# Side-chain swaps in a minibinder against HypA

The starting design is a 65-residue minibinder that lies against HypA, a nickel metallochaperone of hydrogenase maturation, from Hyphomicrobiales.

Target sequence: MHEASIAMSILRIAVTAMEDQHDAEVDLIRISIGKLKAIEPELLVHSFSALSKGTVCEKARLDYREIPVTVRCRSCEAISEIQRFRFHCAECRGTDLEILTGRELRVEKILAMPVQTRGLSKHVCGSC

Starting design: GKLEINITMDYDPDGEPPSYVFIHIRVDRRDESAERMARRLVEAFKELFGAETVEVVIEEFDAEQ

Computed backbone of the complex, before any changes:
């Protein structure tokens, strides 16, 4: 499954980064998805949630952003955004197009934050 | 500490490996732990994704950010 493979790879990256980060967990993972990749966001989030159980990412929020399809017309050189997958130049209606964006899949951010420990912090032992 | 990792790559599990990966690591204090994390991430991207070039920058958080 395309979404599950992506989710597993994201999880492995985050777990690798956190190997030496004791008492911290992943809070947020942000990704950008090109419309042409046809990723189902709900399947991606569901897959990640299932795979992340028992890891430092168990409570992580997976946030995604969509990258629009943009093209350059080879006939008139106009740059335009493709709407509803209708591949025509917005200026001259030509169909000889070079795809500039919309095929990306990027991992933009992994944010980790400390986990508060109940009754075990140095401040509890902090005979302040 | 607080940790933020920003990764720039075009990743497709069904496509070609990324030829270039850029990793920006922000930590509270740049120390040996951060350096080990950077090396581990470089190795992981080469092994897991087949990346040809992986570059890493380590930066500390600004107190006002």
């Amino acid at each position: 499954m395309h979404e599950a493979s992506i989710a597993m790879s994201i999880l492995r990256i985050a777990v690798t980064a956190m190997e030496d980060q004791h008492d911290a967990e992943v809070d947020l993972i942000r990704i950008s998805i090109g419309k042409l990749k046809a990723i189902e966001p709900e399947l991606l989030v569901h897959s990640f949630s299932a795979l992340s159980k028992g890891t430092v990412c168990e409570k992580a929020r997976l946030d995604y952003r969509e990258i629009p399809v943009t093209v350059r017309c080879r006939s008139c050189e106009a740059i335009s955004e493709i709407q509803r997958f209708r591949f025509h130049c917005a200026e001259c209606r030509g169909t000889d197009l070079e795809i500039l964006t919309g095929r990306e899949l990027r991992v933009e951010k992994i944010l980790a934050m400390p986990v508060q420990t109940r009754g075990l912090s140095k401040h509890v032992c902090g005979s302040c | 500490g607080k940790l933020e990792i920003n990764i720039t790559m075009d990743y497709d599990p069904d496509g070609e490996p990324p030829s270039y990966v850029f990793i920006h690591i922000r930590v509270d204090r740049r120390d040996e732990s951060a350096e080990r994390m950077a090396r581990r991430l470089v190795e992981a991207f080469k092994e897991l994704f087949g990346a040809e070039t992986v570059e890493v920058v380590i930066e500390e958080f600004d107190a006002e950010q």

The binder's first strand pairs with a target strand through backbone hydrogen bonds to V107, I110 and A112. Its first helix rests along a target helix, with binder M37, L41, F45 and F49 covering target A17, I13 and S9, while binder R36 and R40 form salt bridges at the acidic pair E19 and D20 of the target.

All structures here are computed, and the effect of each swap is inferred from a model's assessment of the interface, not measured. Each trial alters the binder and is compared with the baseline, the best design up to that point.

## 1. Position 10

Swapping D to N at position 10 leaves predicted affinity about the same. In the first strand, binder D10 forms a salt bridge with target R106, whereas the neutral amide only grazes target E104, L105 and R106. The bridge appears dispensable, and the baseline stays.

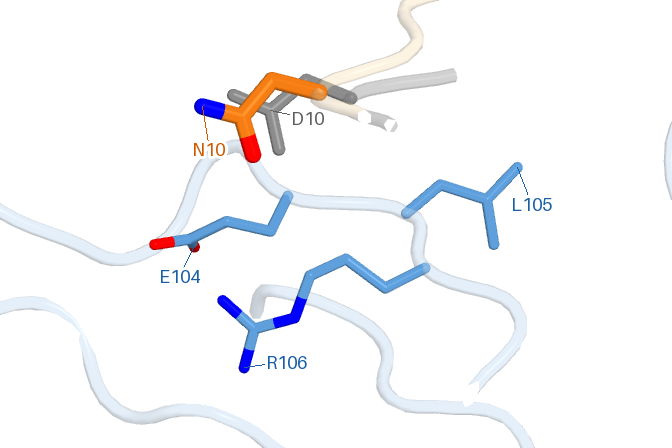
D to N at binder position 10 beside target E104, L105 and R106, with the old side chain gray, the new one orange and target residues blue. In every panel, a dashed line is a polar contact in that particular model; only those that persist from model to model count as bonds in the text.

## 2. Position 45

F to W at position 45 is predicted to weaken binding. Binder F45, in the first helix, rests against target I13, but with tryptophan the model cannot place the binder with confidence. The larger ring may not fit between the helices. The swap is dropped.

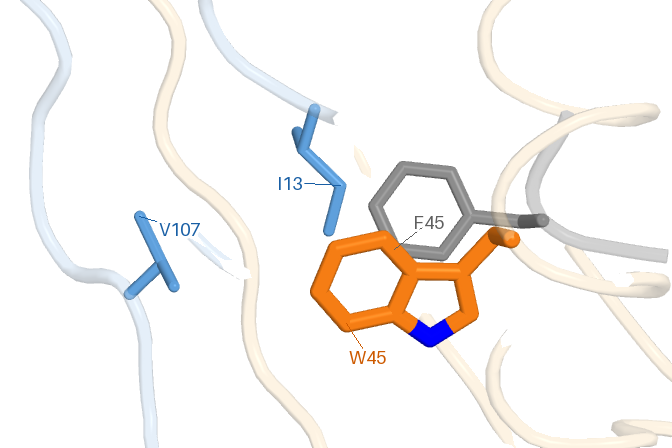
F to W at binder position 45, with target I13 and V107.

## 3. Positions 5 and 36

With I to R at position 5 and R to N at position 36, the design is far less likely to bind, by the model. In the baseline, binder I5 pairs its backbone with target I110, and helix residue R36 forms a salt bridge with target D20. The variant has no reliable docked position. A charge in the paired strand or the removal of the bridge could be responsible, and neither swap is kept.

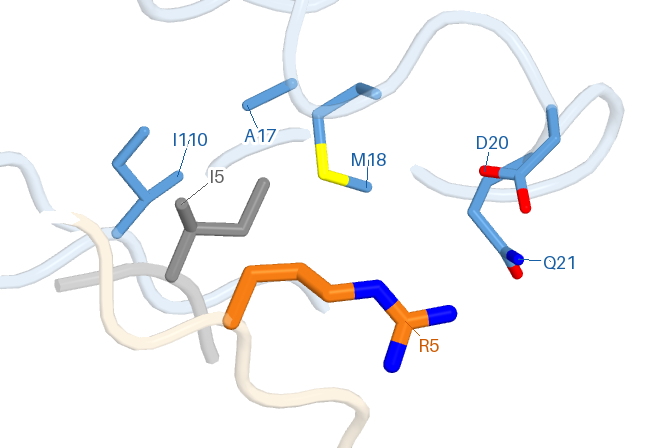
I to R at binder position 5, with target A17, M18, D20, Q21 and I110.

## 4. Position 3

The modelled interaction gets stronger with L to I at position 3. Both residues hold the backbone hydrogen bond to target A112, but the side-chain contact moves from A112 to target M18 and Q21. Isoleucine branches close to the backbone and favors strands, so it plausibly supports the pairing while reaching the end of the target helix.

Elsewhere, binder K2 gains contact with target L111, binder R40 bonds to the backbone of target A17, and the bridge from binder D10 to target R106 disappears. This variant becomes the baseline.

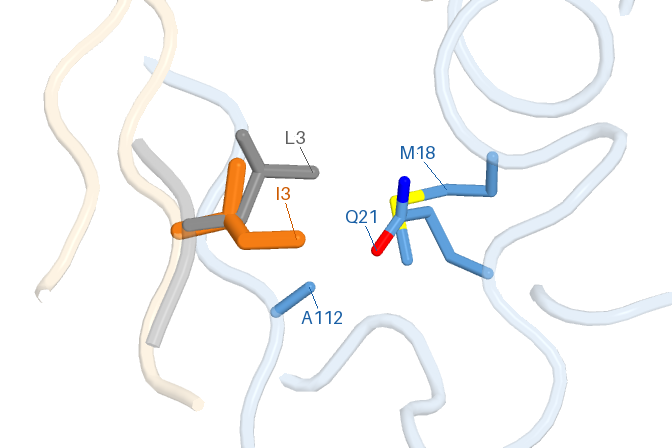
L to I at binder position 3, with target M18, Q21 and A112.

## 5. Position 41

Predicted affinity is lower with L to I at position 41. Either side chain touches target A17. Binder R40 loses its bond to the A17 backbone, while binder D10 regains its bridge to target R106. These shifts do not clearly explain the result, although isoleucine generally suits a helix less well than leucine. The baseline keeps L41.

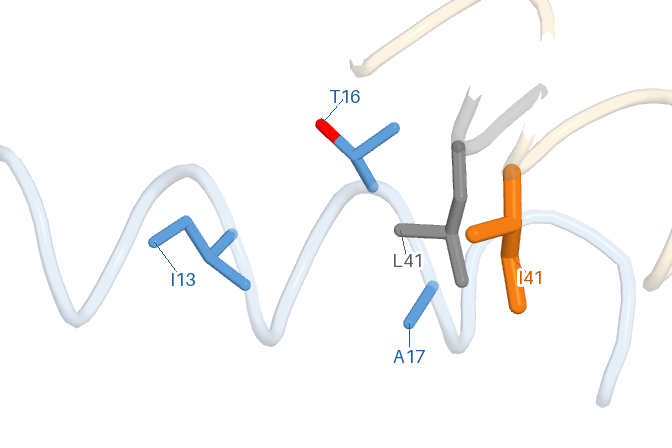
L to I at binder position 41, with target I13, T16 and A17.

## 6. Position 49

Changing F to R at position 49 weakens the modelled interaction. The phenyl ring in the binder helix lies against target I13, while arginine finds no lasting partner on the target. A flexible, charged side chain is probably a poor cover for this nonpolar spot, so F49 remains.

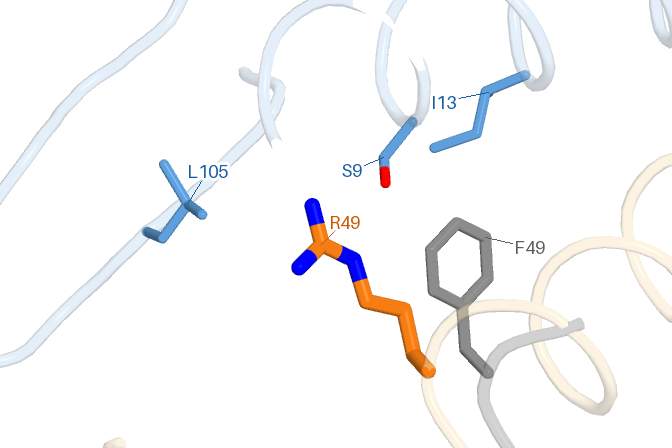
F to R at binder position 49, with target S9, I13 and L105.

## 7. Position 40

R to K at position 40 is predicted to strengthen binding. From the binder helix, arginine forms salt bridges with target E19 and D20, lies against E19 and hydrogen-bonds to the backbone of target T16 and A17. Lysine keeps just the bridges, and nearby binder R36 now leans on target D20.

Positive charge seems to matter more here than the backbone bonds. The slimmer lysine may leave R36 room to settle, though the contacts do not establish this. K40 joins the baseline.

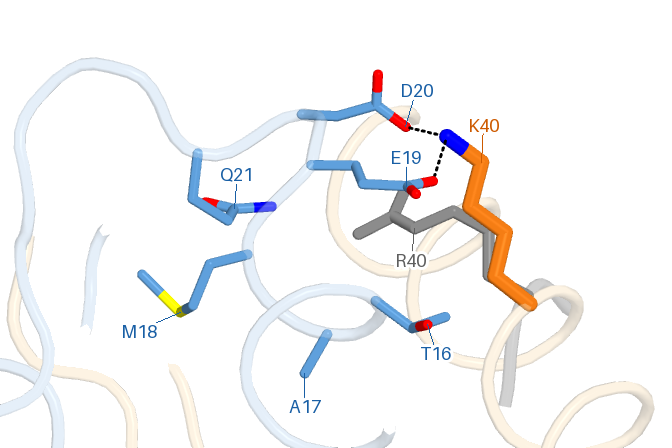
R to K at binder position 40, with target T16, A17, M18, E19, D20 and Q21.

## 8. Positions 13 and 49

Together, P to I at position 13 and F to A at position 49 lower predicted affinity. In the loop after the first strand, binder P13 touches target K37 and L105, whereas isoleucine only brushes target R103. Alanine gives up the contacts of F49 with target S9 and I13.

Binder Y11 also loses its backbone pairing with target L105, and binder D12 its bridge to target K37. A looser loop and an uncovered nonpolar patch could each contribute. Both swaps are discarded.

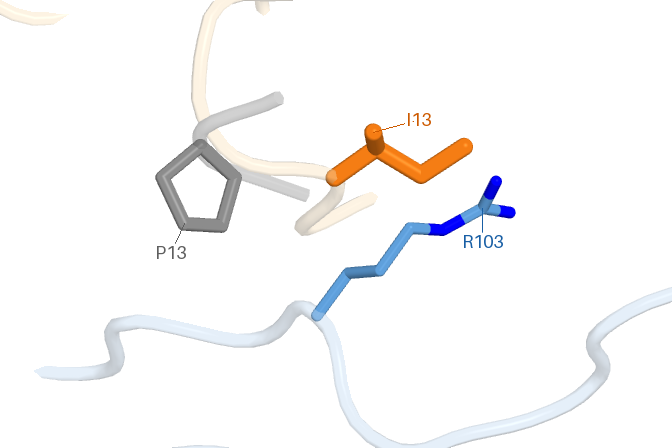
P to I at binder position 13, with target R103 and the old binder laid onto the new pose.

## 9. Position 44

A to W at position 44 makes the modelled interaction much weaker. The helix alanine sits at the fringe of target I13 and T16, and tryptophan presses against both as well as target R12. Binder E4 and N6 gain contacts along the target strand, but binder I7 and Y11 lose backbone pairing with target E108 and L105, and binder P13 leaves target K37.

The bulky ring may wedge the binder into a position that disturbs the strand pairing. The baseline retains A44.

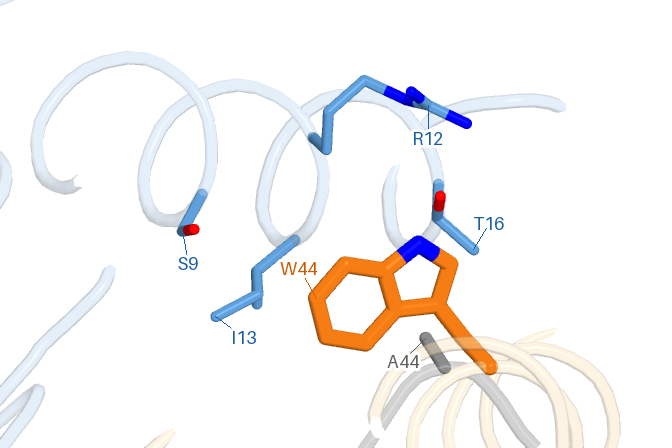
A to W at binder position 44, with target S9, R12, I13 and T16.

## 10. Position 37

Predicted affinity falls sharply with M to L at position 37. Methionine extends from the binder helix to target A17 and Q21, while leucine reaches only A17. Binder I7 shifts its backbone pairing from target E108 to V107, binder R36 stops leaning on target D20, and binder D14 loses a bridge to target K37. New loop contacts, from binder Y11 to target K37 and binder P13 to target H2, do not compensate.

The long, unbranched methionine probably fits here in a way leucine cannot, and it stays.

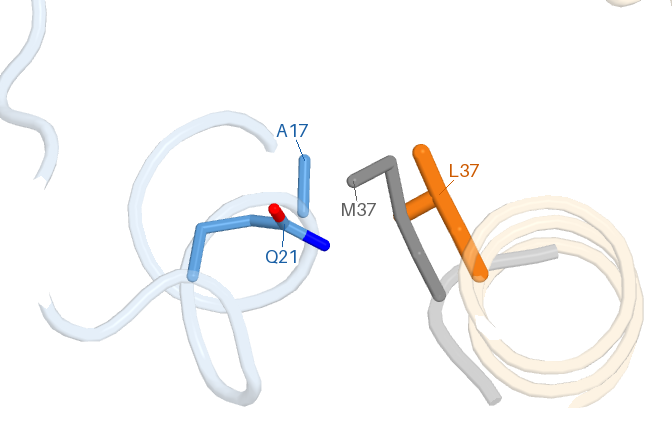
M to L at binder position 37, with target A17 and Q21.

## 11. Positions 41 and 45

Combining L to Q at position 41 with F to Y at position 45 is predicted to weaken binding greatly. The original helix residues cover target A17 and I13, respectively, and the model finds no trustworthy arrangement for the variant. Both swaps bring polar groups to a nonpolar face, a likely cost, but their effects cannot be separated. The baseline is unchanged.

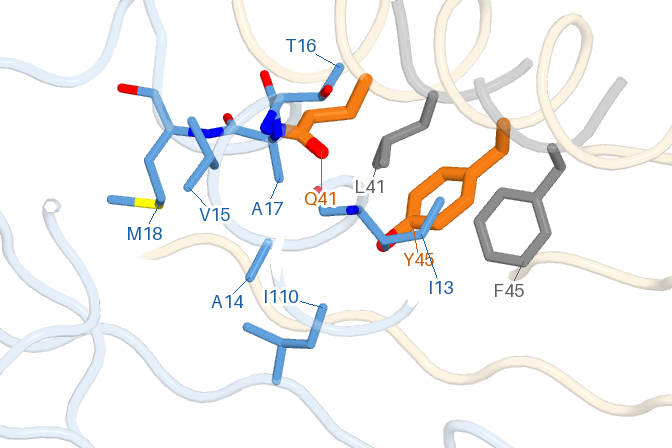
F to Y at binder position 45 and L to Q at position 41, with target I13, A14, V15, T16, A17, M18 and I110, and the variant laid onto the earlier design's pose.

## 12. Positions 6 and 14

N to D at position 6 and D to E at position 14 together make the design more likely to bind, by the model. Binder N6 hardly meets target E108 and K109, whereas aspartate forms a salt bridge with K109. In the loop, binder D14 bridges to target K37, but glutamate merely skims target R103.

Along the strand, binder E4 moves from target K109 to L111, binder I7 gains contact with target E108, and binder M9 adds a backbone hydrogen bond to target R106. Binder Y11 loses its backbone pairing with target L105, and binder D12 its bridge to target K37. Better charge matching along the strand is a plausible explanation, but neither swap is tested alone. Both enter the baseline.

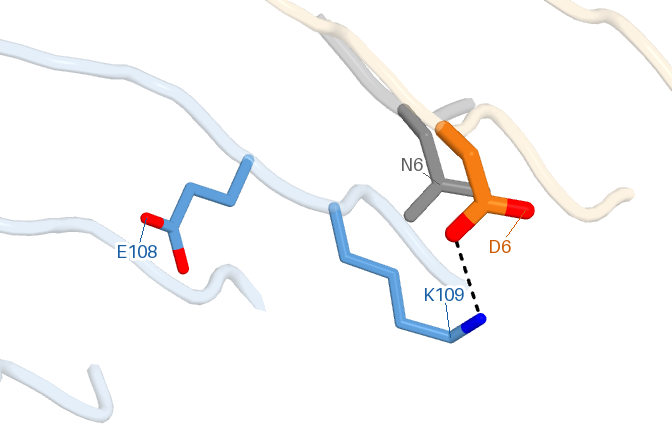
N to D at binder position 6, with target E108 and K109.

## 13. Position 5

The design is much less likely to bind, by the model, with I to L at position 5. Leucine preserves both the backbone bond and the side-chain contact with target I110. Farther along, however, binder I7 loses contact with target E108, and binder M9 loses its hydrogen bond and contact with target R106. Isoleucine's shape and strand preference may keep the whole strand seated, so I5 is retained.

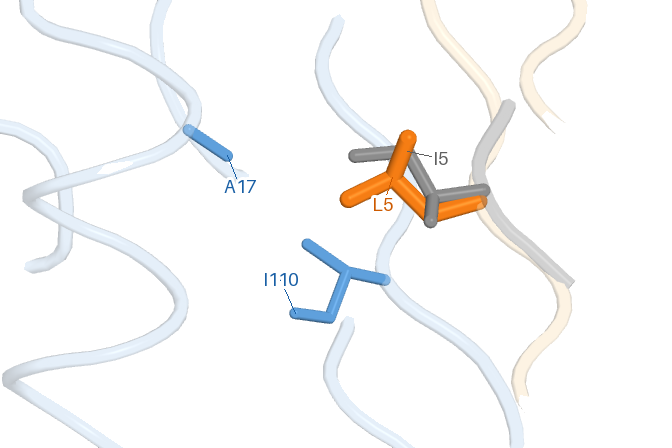
I to L at binder position 5, with target A17 and I110.

## 14. Position 21

V to I at position 21 makes no appreciable difference to the modelled interaction. Neither residue engages the target from this site in the second strand. Binder F45 picks up a contact with target V107, without evident benefit, and the baseline stands.

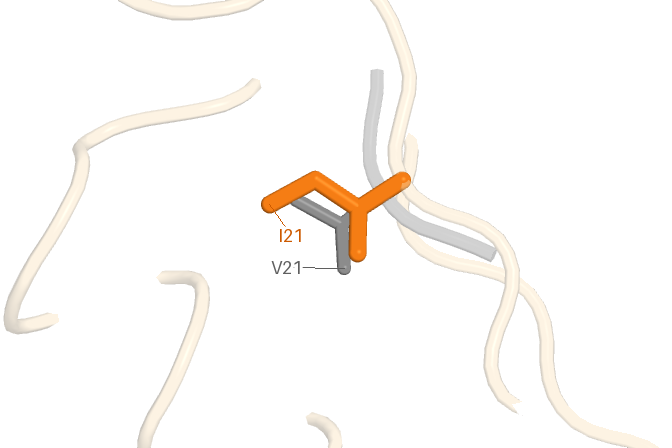
V to I at binder position 21, with no target residue close enough to be drawn.

## 15. Position 53

Predicted affinity is essentially unchanged by T to R at position 53. In the binder's third strand, neither side chain makes a persistent contact with the target, which probably explains why the added charge is tolerated. The swap is not carried forward.

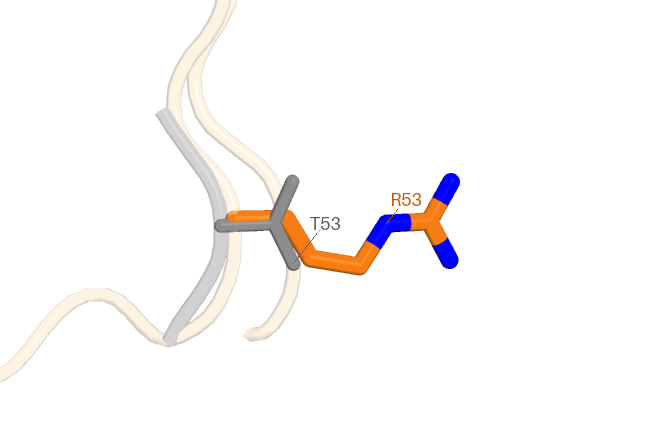
T to R at binder position 53, with no target residue near enough to be shown.

## 16. Positions 47 and 49

E to W at position 47, paired with F to V at position 49, is predicted to weaken binding. Helix residue E47 forms a salt bridge with target R12, and tryptophan offers no stable contact in its place. Binder F49 spans target S9, I13, L105 and V107, while valine just reaches I13.

Binder Y11 gains contact with target R106, but binder M9, E16 and L48 let go of target V107, K37 and I13, respectively. The result agrees with the other replacements of F49, although the lost R12 bridge may share the blame. Neither swap is adopted.

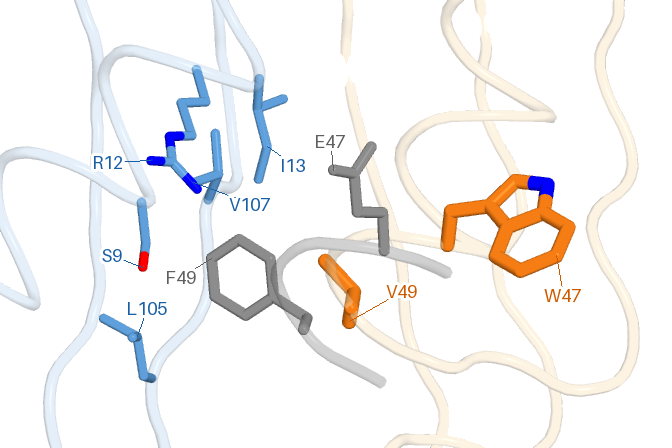
F to V at binder position 49 and E to W at position 47, with target S9, R12, I13, L105 and V107.

## 17. Position 2

With K to R at position 2, the modelled interaction is about as strong as before. Lysine, just ahead of the first strand, lies against target L111 and M113, and arginine keeps only M113. This edge position seems to accept either long, basic side chain. K2 stays in the baseline.

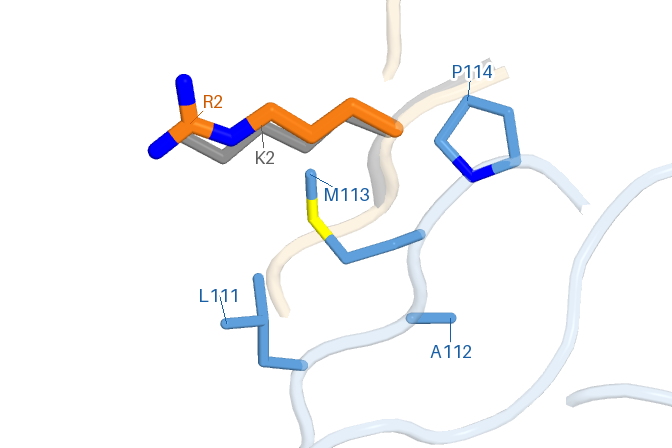
K to R at binder position 2, with target L111, A112, M113 and P114.

## 18. Position 45

On the current baseline, F to W at position 45 gives a much lower predicted affinity. Tryptophan keeps the contact with target I13 and adds target V107. Yet binder M9 loses its backbone bond to target R106 and its contact with V107, and binder Y11 loses its bond to the backbone of target L105. As suspected in trial 2, the ring may be too large, here crowding the neighboring strand. F45 is kept.

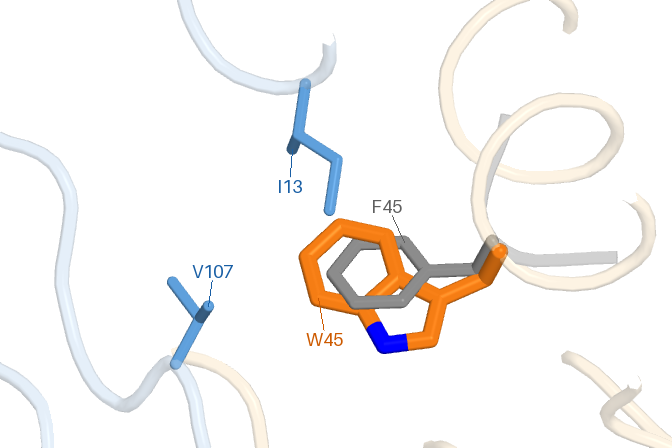
F to W at binder position 45, shown with target I13 and V107.

## What the predictions favor against HypA

The best design is the one from trial 12, which carries I3, D6, E14 and K40. Its interface is modelled with confidence, and it is predicted to bind far more strongly than the starting design.

Final design: GKIEIDITMDYDPEGEPPSYVFIHIRVDRRDESAERMARKLVEAFKELFGAETVEVVIEEFDAEQ

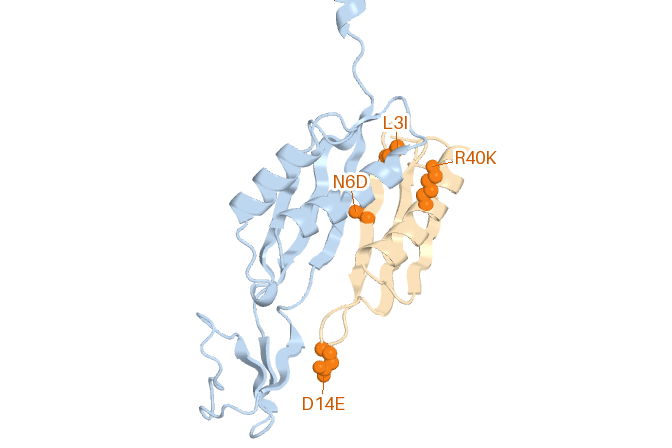
The whole final complex, with the target pale blue, the binder pale orange and the side chains that differ from the start as orange spheres.

The predictions favor a binder strand that follows target R106 to A112 with its backbone bonds intact. Isoleucine is preferred to leucine at binder positions 3 and 5, and I7 and M9 continue the pairing. An aspartate at position 6 complements target K109, though its benefit is seen only alongside E14.

On the binder helix, the model favors closely fitted nonpolar side chains: methionine at 37 against target A17 and Q21, leucine at 41 against A17, a small alanine at 44, and phenylalanine at 45 and 49 over target I13. Opposite charges line this patch, with binder R36 and K40 facing target D20 and E19, and binder E47 facing target R12. Lysine is preferred to arginine at 40.

The predictions argue against tryptophan at 44 or 45, against polar or smaller residues on the nonpolar face, and against assuming that similar side chains are interchangeable at 5, 37 or 41. The swaps tried at 2, 10, 21 and 53 matter little. Added local contact is not favored when it comes at the expense of the paired strand.